User: The target is Cysteine-rich CPCC, from Streptomycetaceae.

Target sequence: MTVFHCTTCATALTNDLAELPRLPAFPEFDGRVQADGLRRAPSTVPAGYFAVQPEPWGAPFAPTDDCVAAYPGGPCMTDPDGDGFLVSAGPRDTVVIHPDDAPELRPDPDYRDAGCCGLRGTEGMNRFCPGCGAEVGTQVSECYTPYELHLDPGRVRRTA

Starting binder sequence: GRKKLENVKKLIKVNVEDPDLGLAQAAFRARKYVEENMLEGFSEEEIEEVYEALDEAVAEALQ

In silico complex, binder last:
Amino acid sequence: MTVFHCTTCATALTNDLAELPRLPAFPEFDGRVQADGLRRAPSTVPAGYFAVQPEPWGAPFAPTDDCVAAYPGGPCMTDPDGDGFLVSAGPRDTVVIHPDDAPELRPDPDYRDAGCCGLRGTEGMNRFCPGCGAEVGTQVSECYTPYELHLDPGRVRRTA
Amino acid sequence: GRKKLENVKKLIKVNVEDPDLGLAQAAFRARKYVEENMLEGFSEEEIEEVYEALDEAVAEALQ
């Protein structure tokens, strides 16, 4: 079992987690409101587990001429500053968990990522260490995105 | 402009045809992303073309 800690202050950030060998397939989601009243997909990673996303994920985004998914499971996104599209130039090997497994993380007080139904996850890290306030990850929860929490591998440290 | 509309149509097709998602999920995502992010500044005629492109992409994916 693994717990992730803030690299800045060593605060435990997550419940005890078991590692999955790869990310699960994205759960089916038809756009209907869930039992909690929110329009969002089921979490990609089940509670009690984590997986590593080997591909670049999250901010920053770089321009591209190719219309491709901006990150795994995400939409193709247009570049507001140009005539092309965007692709993640964010970190590889992000730690992906069910957001409920890090219940004490603090939200971005400015809510920069707020979208129609949830958090867009495109404006940089939006989850903060409860011990020291350092950025530790990005939650995405829009109705057109997967539902995931990505911990930045340079901001968290695992323990056995 | 015309480039923006062409890019939206291309984006729709790519999002609907996402190999990692089931068709219903991919179509829902494409529609919601476009509605939330891409319709500003389009004429009513251009918006009709966008919705036609959404319907066409789903119809092609069902073949």

Advisor: The structures and binding effects described here, however plausible, are computed predictions rather than measurements.

User: Is L11V predicted to bring about stronger binding than that of the starting design?

Advisor: No; predicted binding about matches the start, which remains the running best. Leu11, in the binder's first helix, rests against target Cys76 and Met77. The shorter valine keeps Cys76 and trades Met77 for target Phe85, while binder Phe28 picks up target Arg39. The exchanges seem to balance out.

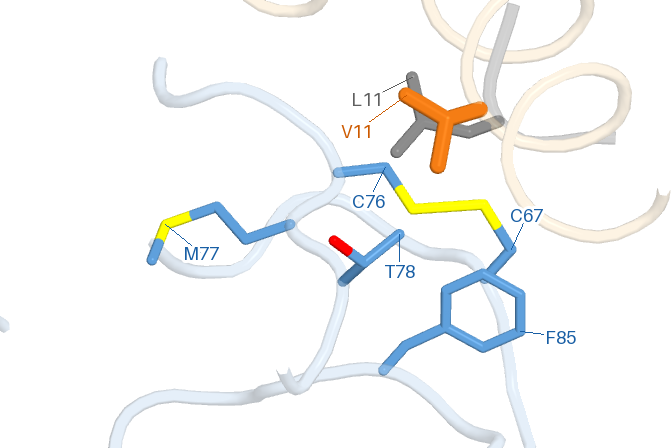
L11V beside target Cys76, Met77 and Phe85, with the old side chain gray, the new one orange and target residues blue. These views use one predicted model apiece and draw its polar contacts as dashes; some don't hold up in repeat predictions, and the text doesn't count them.

User: Is the variant with K3H, L11M and D18R a stronger predicted binder than the running best?

Advisor: Yes, far stronger in the prediction, and all three edits are carried forward. In the binder's opening loop, Lys3 lies against target Asp83, whereas His3 hydrogen-bonds to target Thr78 and touches Pro80. Met11 keeps target Cys76 and reaches Thr78 in place of Met77. Between the binder's helices, Asp18 only grazes target Gly74, while Arg18 hydrogen-bonds to the backbone of Gly73.

Elsewhere, binder Lys4 gains a salt bridge to target Asp83 and binder Asn37 a hydrogen bond to target Tyr144, though binder Lys10 and Arg29 let go of target Cys67 and Gly73, respectively. This variant alone cannot divide the credit among its edits.

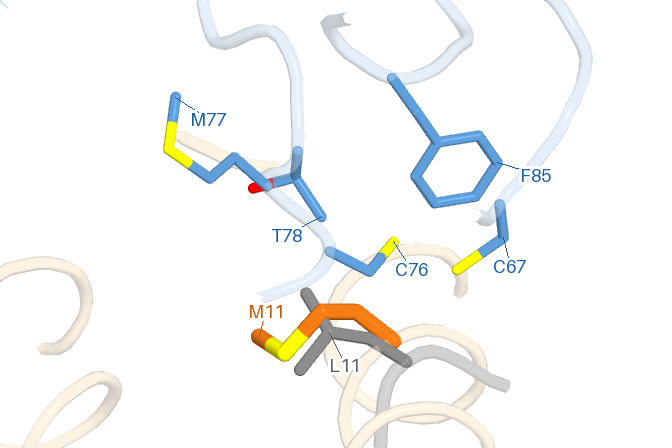
L11M with target Cys76, Met77 and Thr78.

User: Relative to the running best, is the Q25E variant modelled as a tighter or a looser binder?

Advisor: Tighter, as modelled, so it becomes the running best. Glutamine and glutamate at this position in the second helix both lie against target Phe29, so that contact does not explain the gain. The two are nearly the same size, which points to the new negative charge as the likely cause.

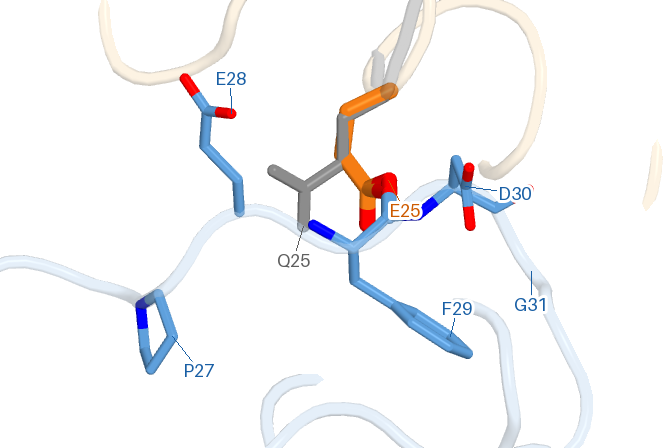
Q25E beside the target stretch from Pro27 to Gly31, including Phe29.

User: What is the expected affinity change for the variant with G1L, N15E and R18V?

Advisor: A large decrease is expected, and the edits are dropped. In the running best, binder Gly1 hydrogen-bonds through its backbone to target Asp81, while binder Asn15 and Arg18 bond to the target backbone at Cys76 and Gly73. The variant cannot be placed reliably on the target, so its contacts are unknown and no single edit can be blamed.

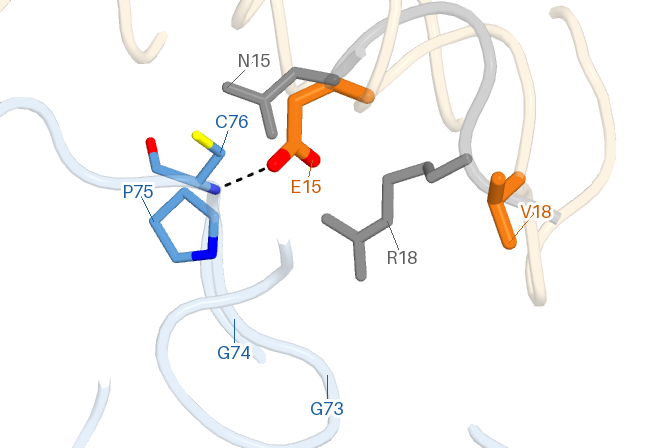
N15E and R18V with target Gly73, Gly74, Pro75 and Cys76.

User: Does K32I bring about stronger predicted binding than that of the running best?

Advisor: No, predicted binding weakens, so Lys32 stays. In the second helix, both lysine and isoleucine sit against target Cys143 and Tyr144. The contacts leave the loss unexplained, though a flexible chain with a charged tip may suit this spot better than a stiff, branched one.

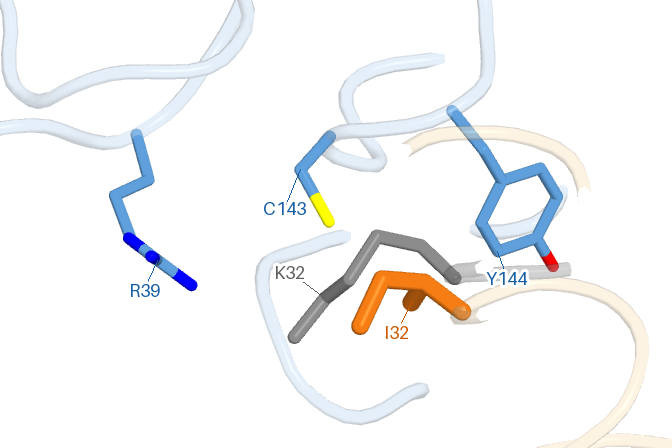
K32I with target Arg39, Cys143 and Tyr144.

User: Is the M38I variant computed to be a stronger binder than the running best?

Advisor: Yes, it is computed to be stronger, and Ile38 joins the running best. Met38, in the second helix, leans on target Thr78, whereas isoleucine hardly reaches it. Reduced contact does not account for an improvement; isoleucine may settle better within the binder or leave room for its neighbours.

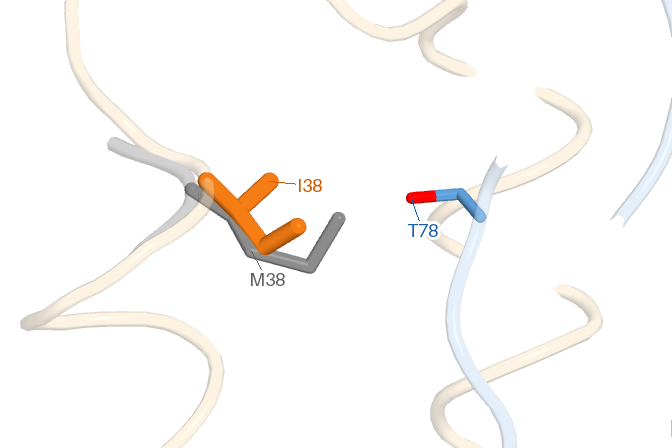
M38I near target Thr78.

User: Against the new running best, is the Y33V variant predicted to bind more tightly or more loosely?

Advisor: Far more loosely, by prediction, so Tyr33 is kept. Its ring extends from the second helix to target Pro75, Met77 and Tyr144. Valine retains Pro75 and Tyr144 but misses Met77. Binder Gly1 and His3 also lose their holds on target Asp81 and Thr78, suggesting that the large ring helps seat the target loop that these residues grip.

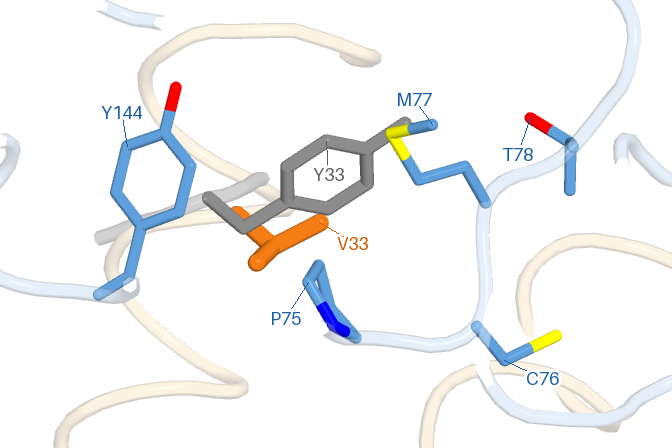
Y33V with target Pro75, Met77 and Tyr144.

User: What affinity change is expected for the N15A variant?

Advisor: A predicted decrease, so Asn15 remains. From the first helix, asparagine nestles against target Pro75 and Cys76 and hydrogen-bonds to the Cys76 backbone. Alanine, short and without a polar group, makes no lasting target contact, and binder Lys32 also slips off target Tyr144. The missing amide is the likely cause.

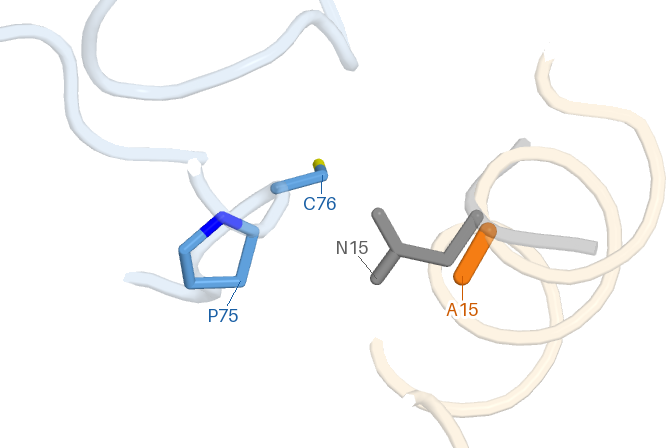
N15A beside target Pro75 and Cys76.

User: Does E17Q strengthen modelled binding over the running best?

Advisor: No; modelled binding is about the same, and the edit is not kept. Neither glutamate nor glutamine at this position in the first helix makes a persistent contact with the target, which probably explains why removing the charge matters so little.

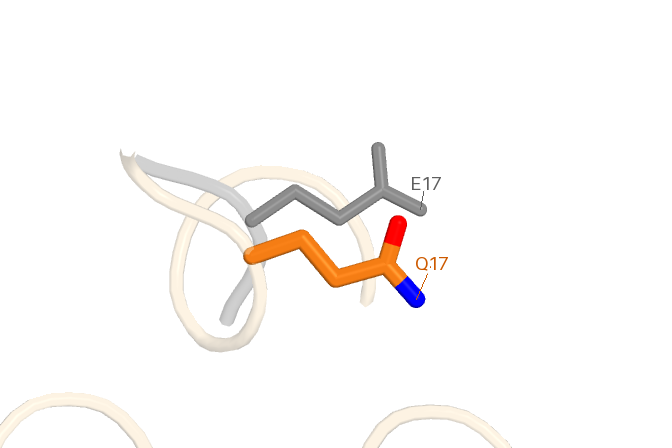
E17Q, with no target residue close enough to be drawn.

User: Is the V14Q variant a stronger predicted binder than the running best?

Advisor: No, it is predicted to be roughly equivalent, and Val14 stays. Valine in the first helix touches target Cys67, and so does glutamine. This contact appears to accept a longer, polar side chain as readily as a small hydrophobic one.

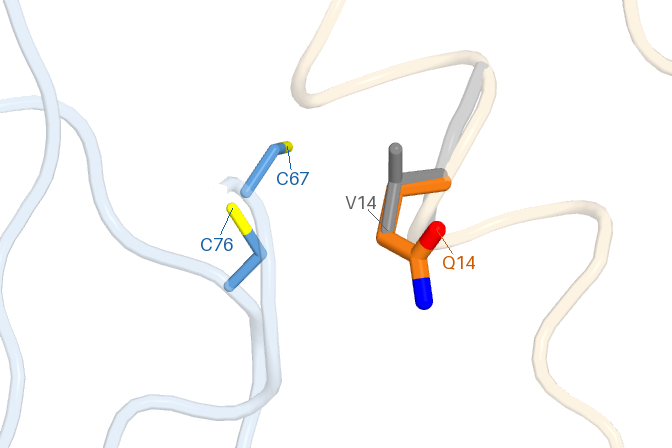
V14Q with target Cys67 and Cys76.

User: Relative to the running best, is the M11L variant computed to be tighter or looser?

Advisor: Looser, as computed, so Met11 is retained. Leucine keeps methionine's contacts with target Cys76 and Thr78 and adds Met77. Binder Lys10 also gains target Cys67, and binder Tyr33 bonds to the target backbone at Thr78, so the contacts do not explain the decline.

This reversal isolates one of the earlier combined edits and shows that methionine contributes in the present design. Its unbranched, flexible chain may fit the target loop with less strain.

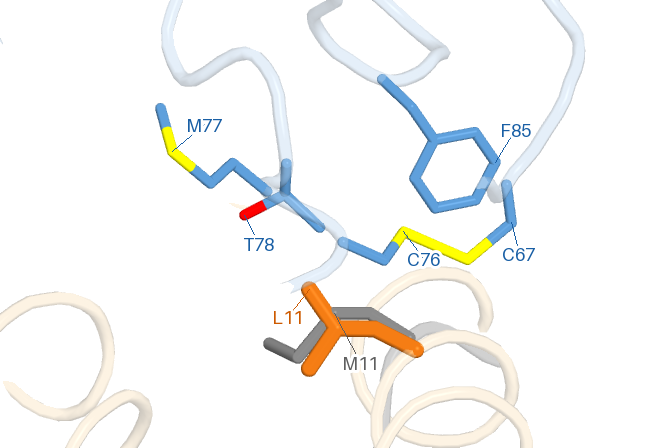
M11L with target Cys76, Met77 and Thr78.

User: What is the expected affinity change for the R2E variant?

Advisor: None to speak of is expected, and the running best stands. Arg2, in the opening loop, only brushes target Pro80, while Glu2 forms a backbone-to-backbone hydrogen bond with it. That bond involves neither side chain, which fits the indifference to a reversed charge.

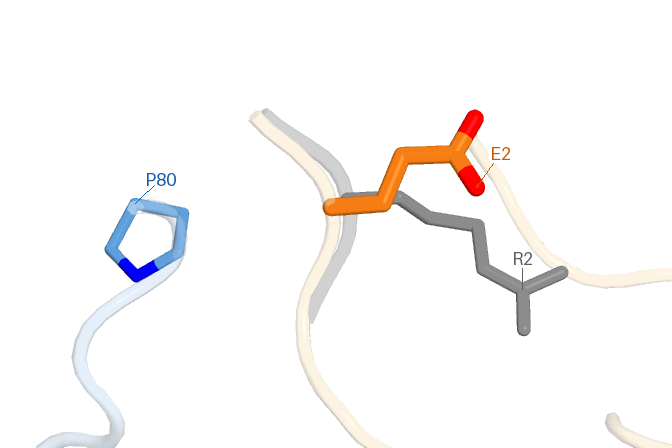
R2E next to target Pro80.

User: Do K4Y, V14A and N37R together bring about stronger predicted binding?

Advisor: No, predicted binding weakens, and none is kept. Tyr4 gives up lysine's salt bridge to target Asp83 and hydrogen bond to the Gly82 backbone, instead bonding to target Thr78 and touching Pro80. Ala14 only skims target Cys67 and Cys76. In the second helix, Arg37 loses asparagine's hydrogen bond to target Tyr144 and forms a salt bridge with target Glu123, but lies against the like-charged Arg120.

Binder Glu36 gains contacts with target Gly115 and Tyr144, while binder Gly1 and His3 release target Asp81 and Thr78. Several of these changes could contribute to the loss.

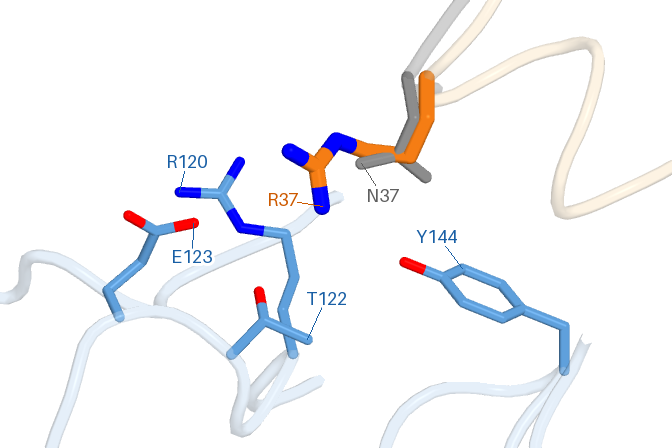
N37R among target Arg120, Glu123 and Tyr144.

User: Is the variant with R2E, D20M and E36Q modelled as a stronger binder than the running best?

Advisor: No, it is modelled as weaker and is set aside. Glu2 again makes its backbone bond to target Pro80. Between the helices, Asp20 scarcely meets target Gly73, whereas Met20 rests on both Gly73 and Phe26. Gln36, in the second helix, keeps target Cys116, adds Tyr144 and removes a negative charge near target Glu142.

These contacts look favorable and do not explain the result. Since R2E alone is neutral, suspicion falls on D20M, E36Q or the combination.

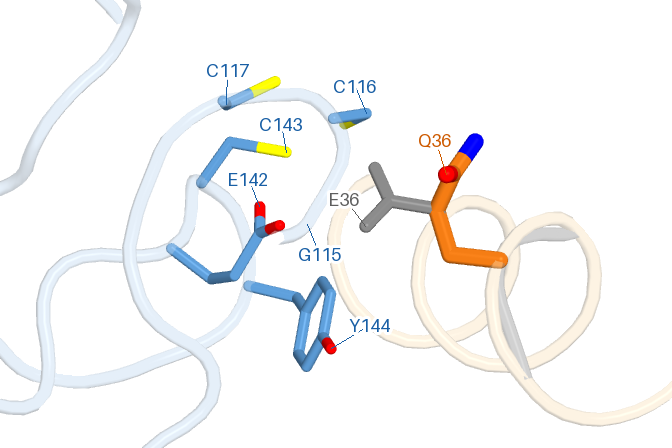
E36Q with target Cys116, Glu142 and Tyr144.

User: Compared with the running best, is the N37G variant a tighter or a looser predicted binder?

Advisor: Looser in the prediction, so Asn37 stays. Glycine cannot supply asparagine's side-chain hydrogen bond to target Tyr144 and may also make the helix less stable. The opening loop rearranges too: binder Gly1 and His3 lose target Asp81 and Thr78. New contacts from binder His3, Lys4 and Lys10 apparently fail to compensate.

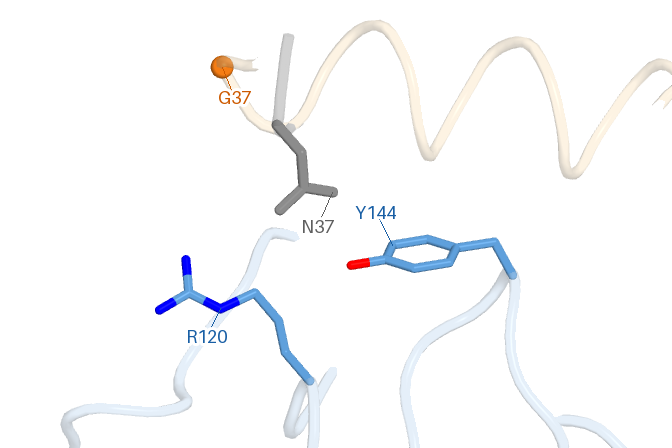
N37G with target Arg120 and Tyr144.

User: How is affinity expected to change for the N15L variant?

Advisor: A large decrease is predicted, and Asn15 again remains. Leucine still lies against target Pro75 and Cys76 but cannot hydrogen-bond to the Cys76 backbone, and binder Lys32 loses target Tyr144. Alanine lacks that bond too, yet costs less. A plausible reason is that leucine covers a polar backbone group without satisfying it, whereas alanine leaves room for water.

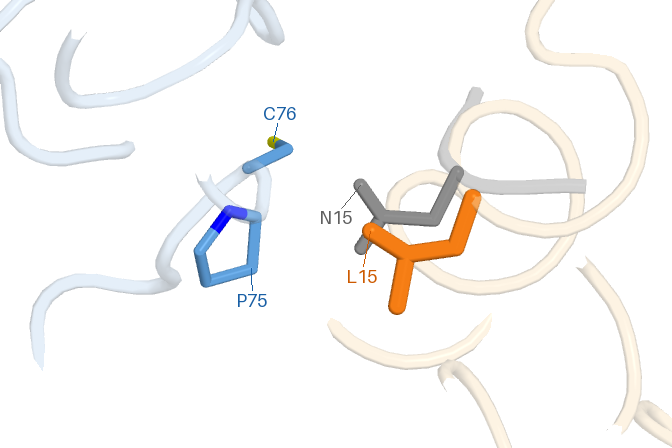
N15L beside target Pro75 and Cys76.

User: Does F28Q bring about stronger computed binding than that of the running best?

Advisor: No; computed binding is about level, and Phe28 is kept. Its ring in the second helix lies against target Arg39 and Cys143, while glutamine makes only glancing contact with Arg39. The ring's packing seems to add little net benefit, despite its place at the interface.

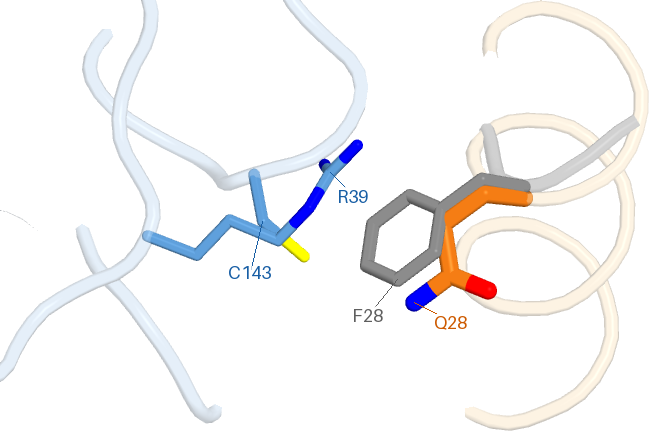
F28Q with target Arg39 and Cys143.

User: Is the E25R variant predicted to be a stronger binder than the running best?

Advisor: No, it is predicted to be far weaker, so Glu25 stays. In the current running best, glutamate touches target Phe29 and also forms a salt bridge with target Arg39. Arginine keeps Phe29 and bonds to the target backbone at Pro27, but forfeits the bridge. Contacts from binder Arg18, Phe28 and Arg29 shift as well.

Negative glutamate fares better than neutral glutamine and much better than positive arginine, which suggests that complementing target Arg39 is what matters here.

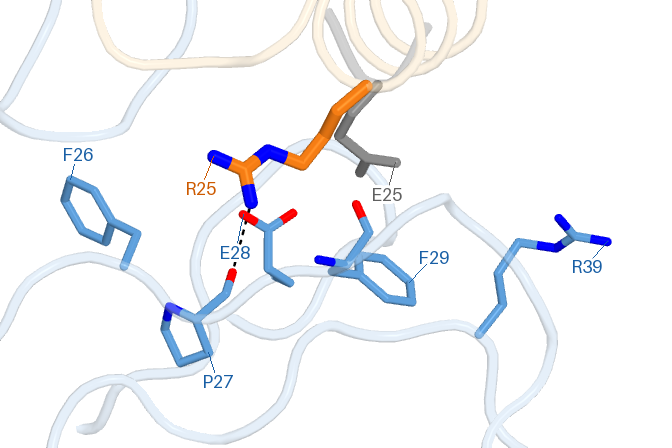
E25R with target Pro27, Phe29 and Arg39.

User: Relative to the running best, is the K10I variant modelled as tighter or looser?

Advisor: Neither; modelled affinity is about unchanged, and the edit is not carried forward. Lys10, in the first helix, rests on target Phe85. Isoleucine keeps that contact and adds target Cys67, but the extra hydrophobic contact brings no evident benefit.

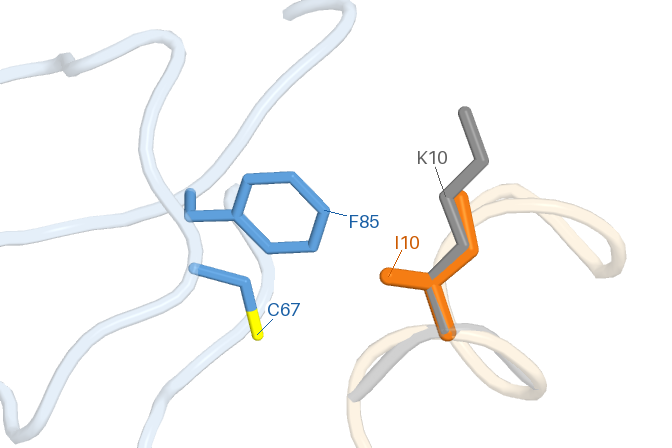
K10I with target Cys67 and Phe85.

User: Which design is best overall?

Advisor: The one carrying K3H, L11M, D18R, Q25E and M38I. It is predicted to bind far better than the start, and its interface is modelled with confidence.

Final binder sequence: GRHKLENVKKMIKVNVERPDLGLAEAAFRARKYVEENILEGFSEEEIEEVYEALDEAVAEALQ

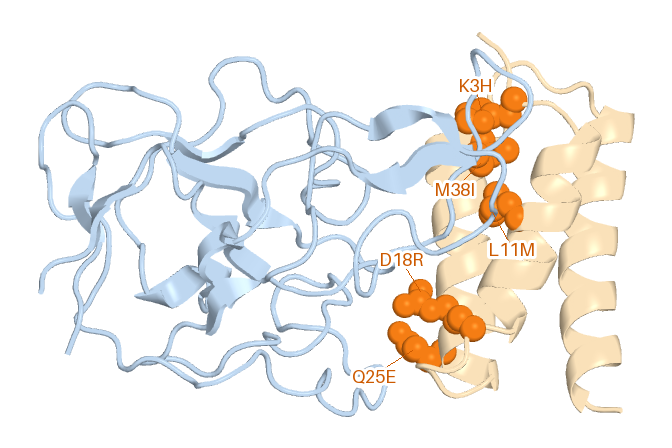
The whole final complex, with the target pale blue, the binder pale orange and side chains that differ from the start as orange spheres.

User: What does this target want from a binder?

Advisor: The site is mostly loops, and the predictions favor pairing hydrogen bonds to them with well-fitted packing. On the binder, the clearest preferences are a small amide at position 15 for the backbone of target Cys76, an acid at 25 for target Arg39, and a large aromatic ring at 33 for target Pro75, Met77 and Tyr144.

They also favor flexible methionine at binder position 11, lysine at 32 and asparagine at 37 around target Tyr144, and isoleucine at 38, though the reason for that last preference is unclear. Binder His3 and Arg18 add hydrogen bonds, and binder Lys4 pairs with target Asp83, but no variant isolates their contributions. Binder positions 2, 10, 14, 17 and 28 tolerate the single edits tried.

The predictions disfavor a hydrophobic residue at binder position 15, a positive charge at 25, a small side chain at 33 and glycine at 37. Nor do they reward extra contact for its own sake: several variants touch more of the target and fare no better, or worse.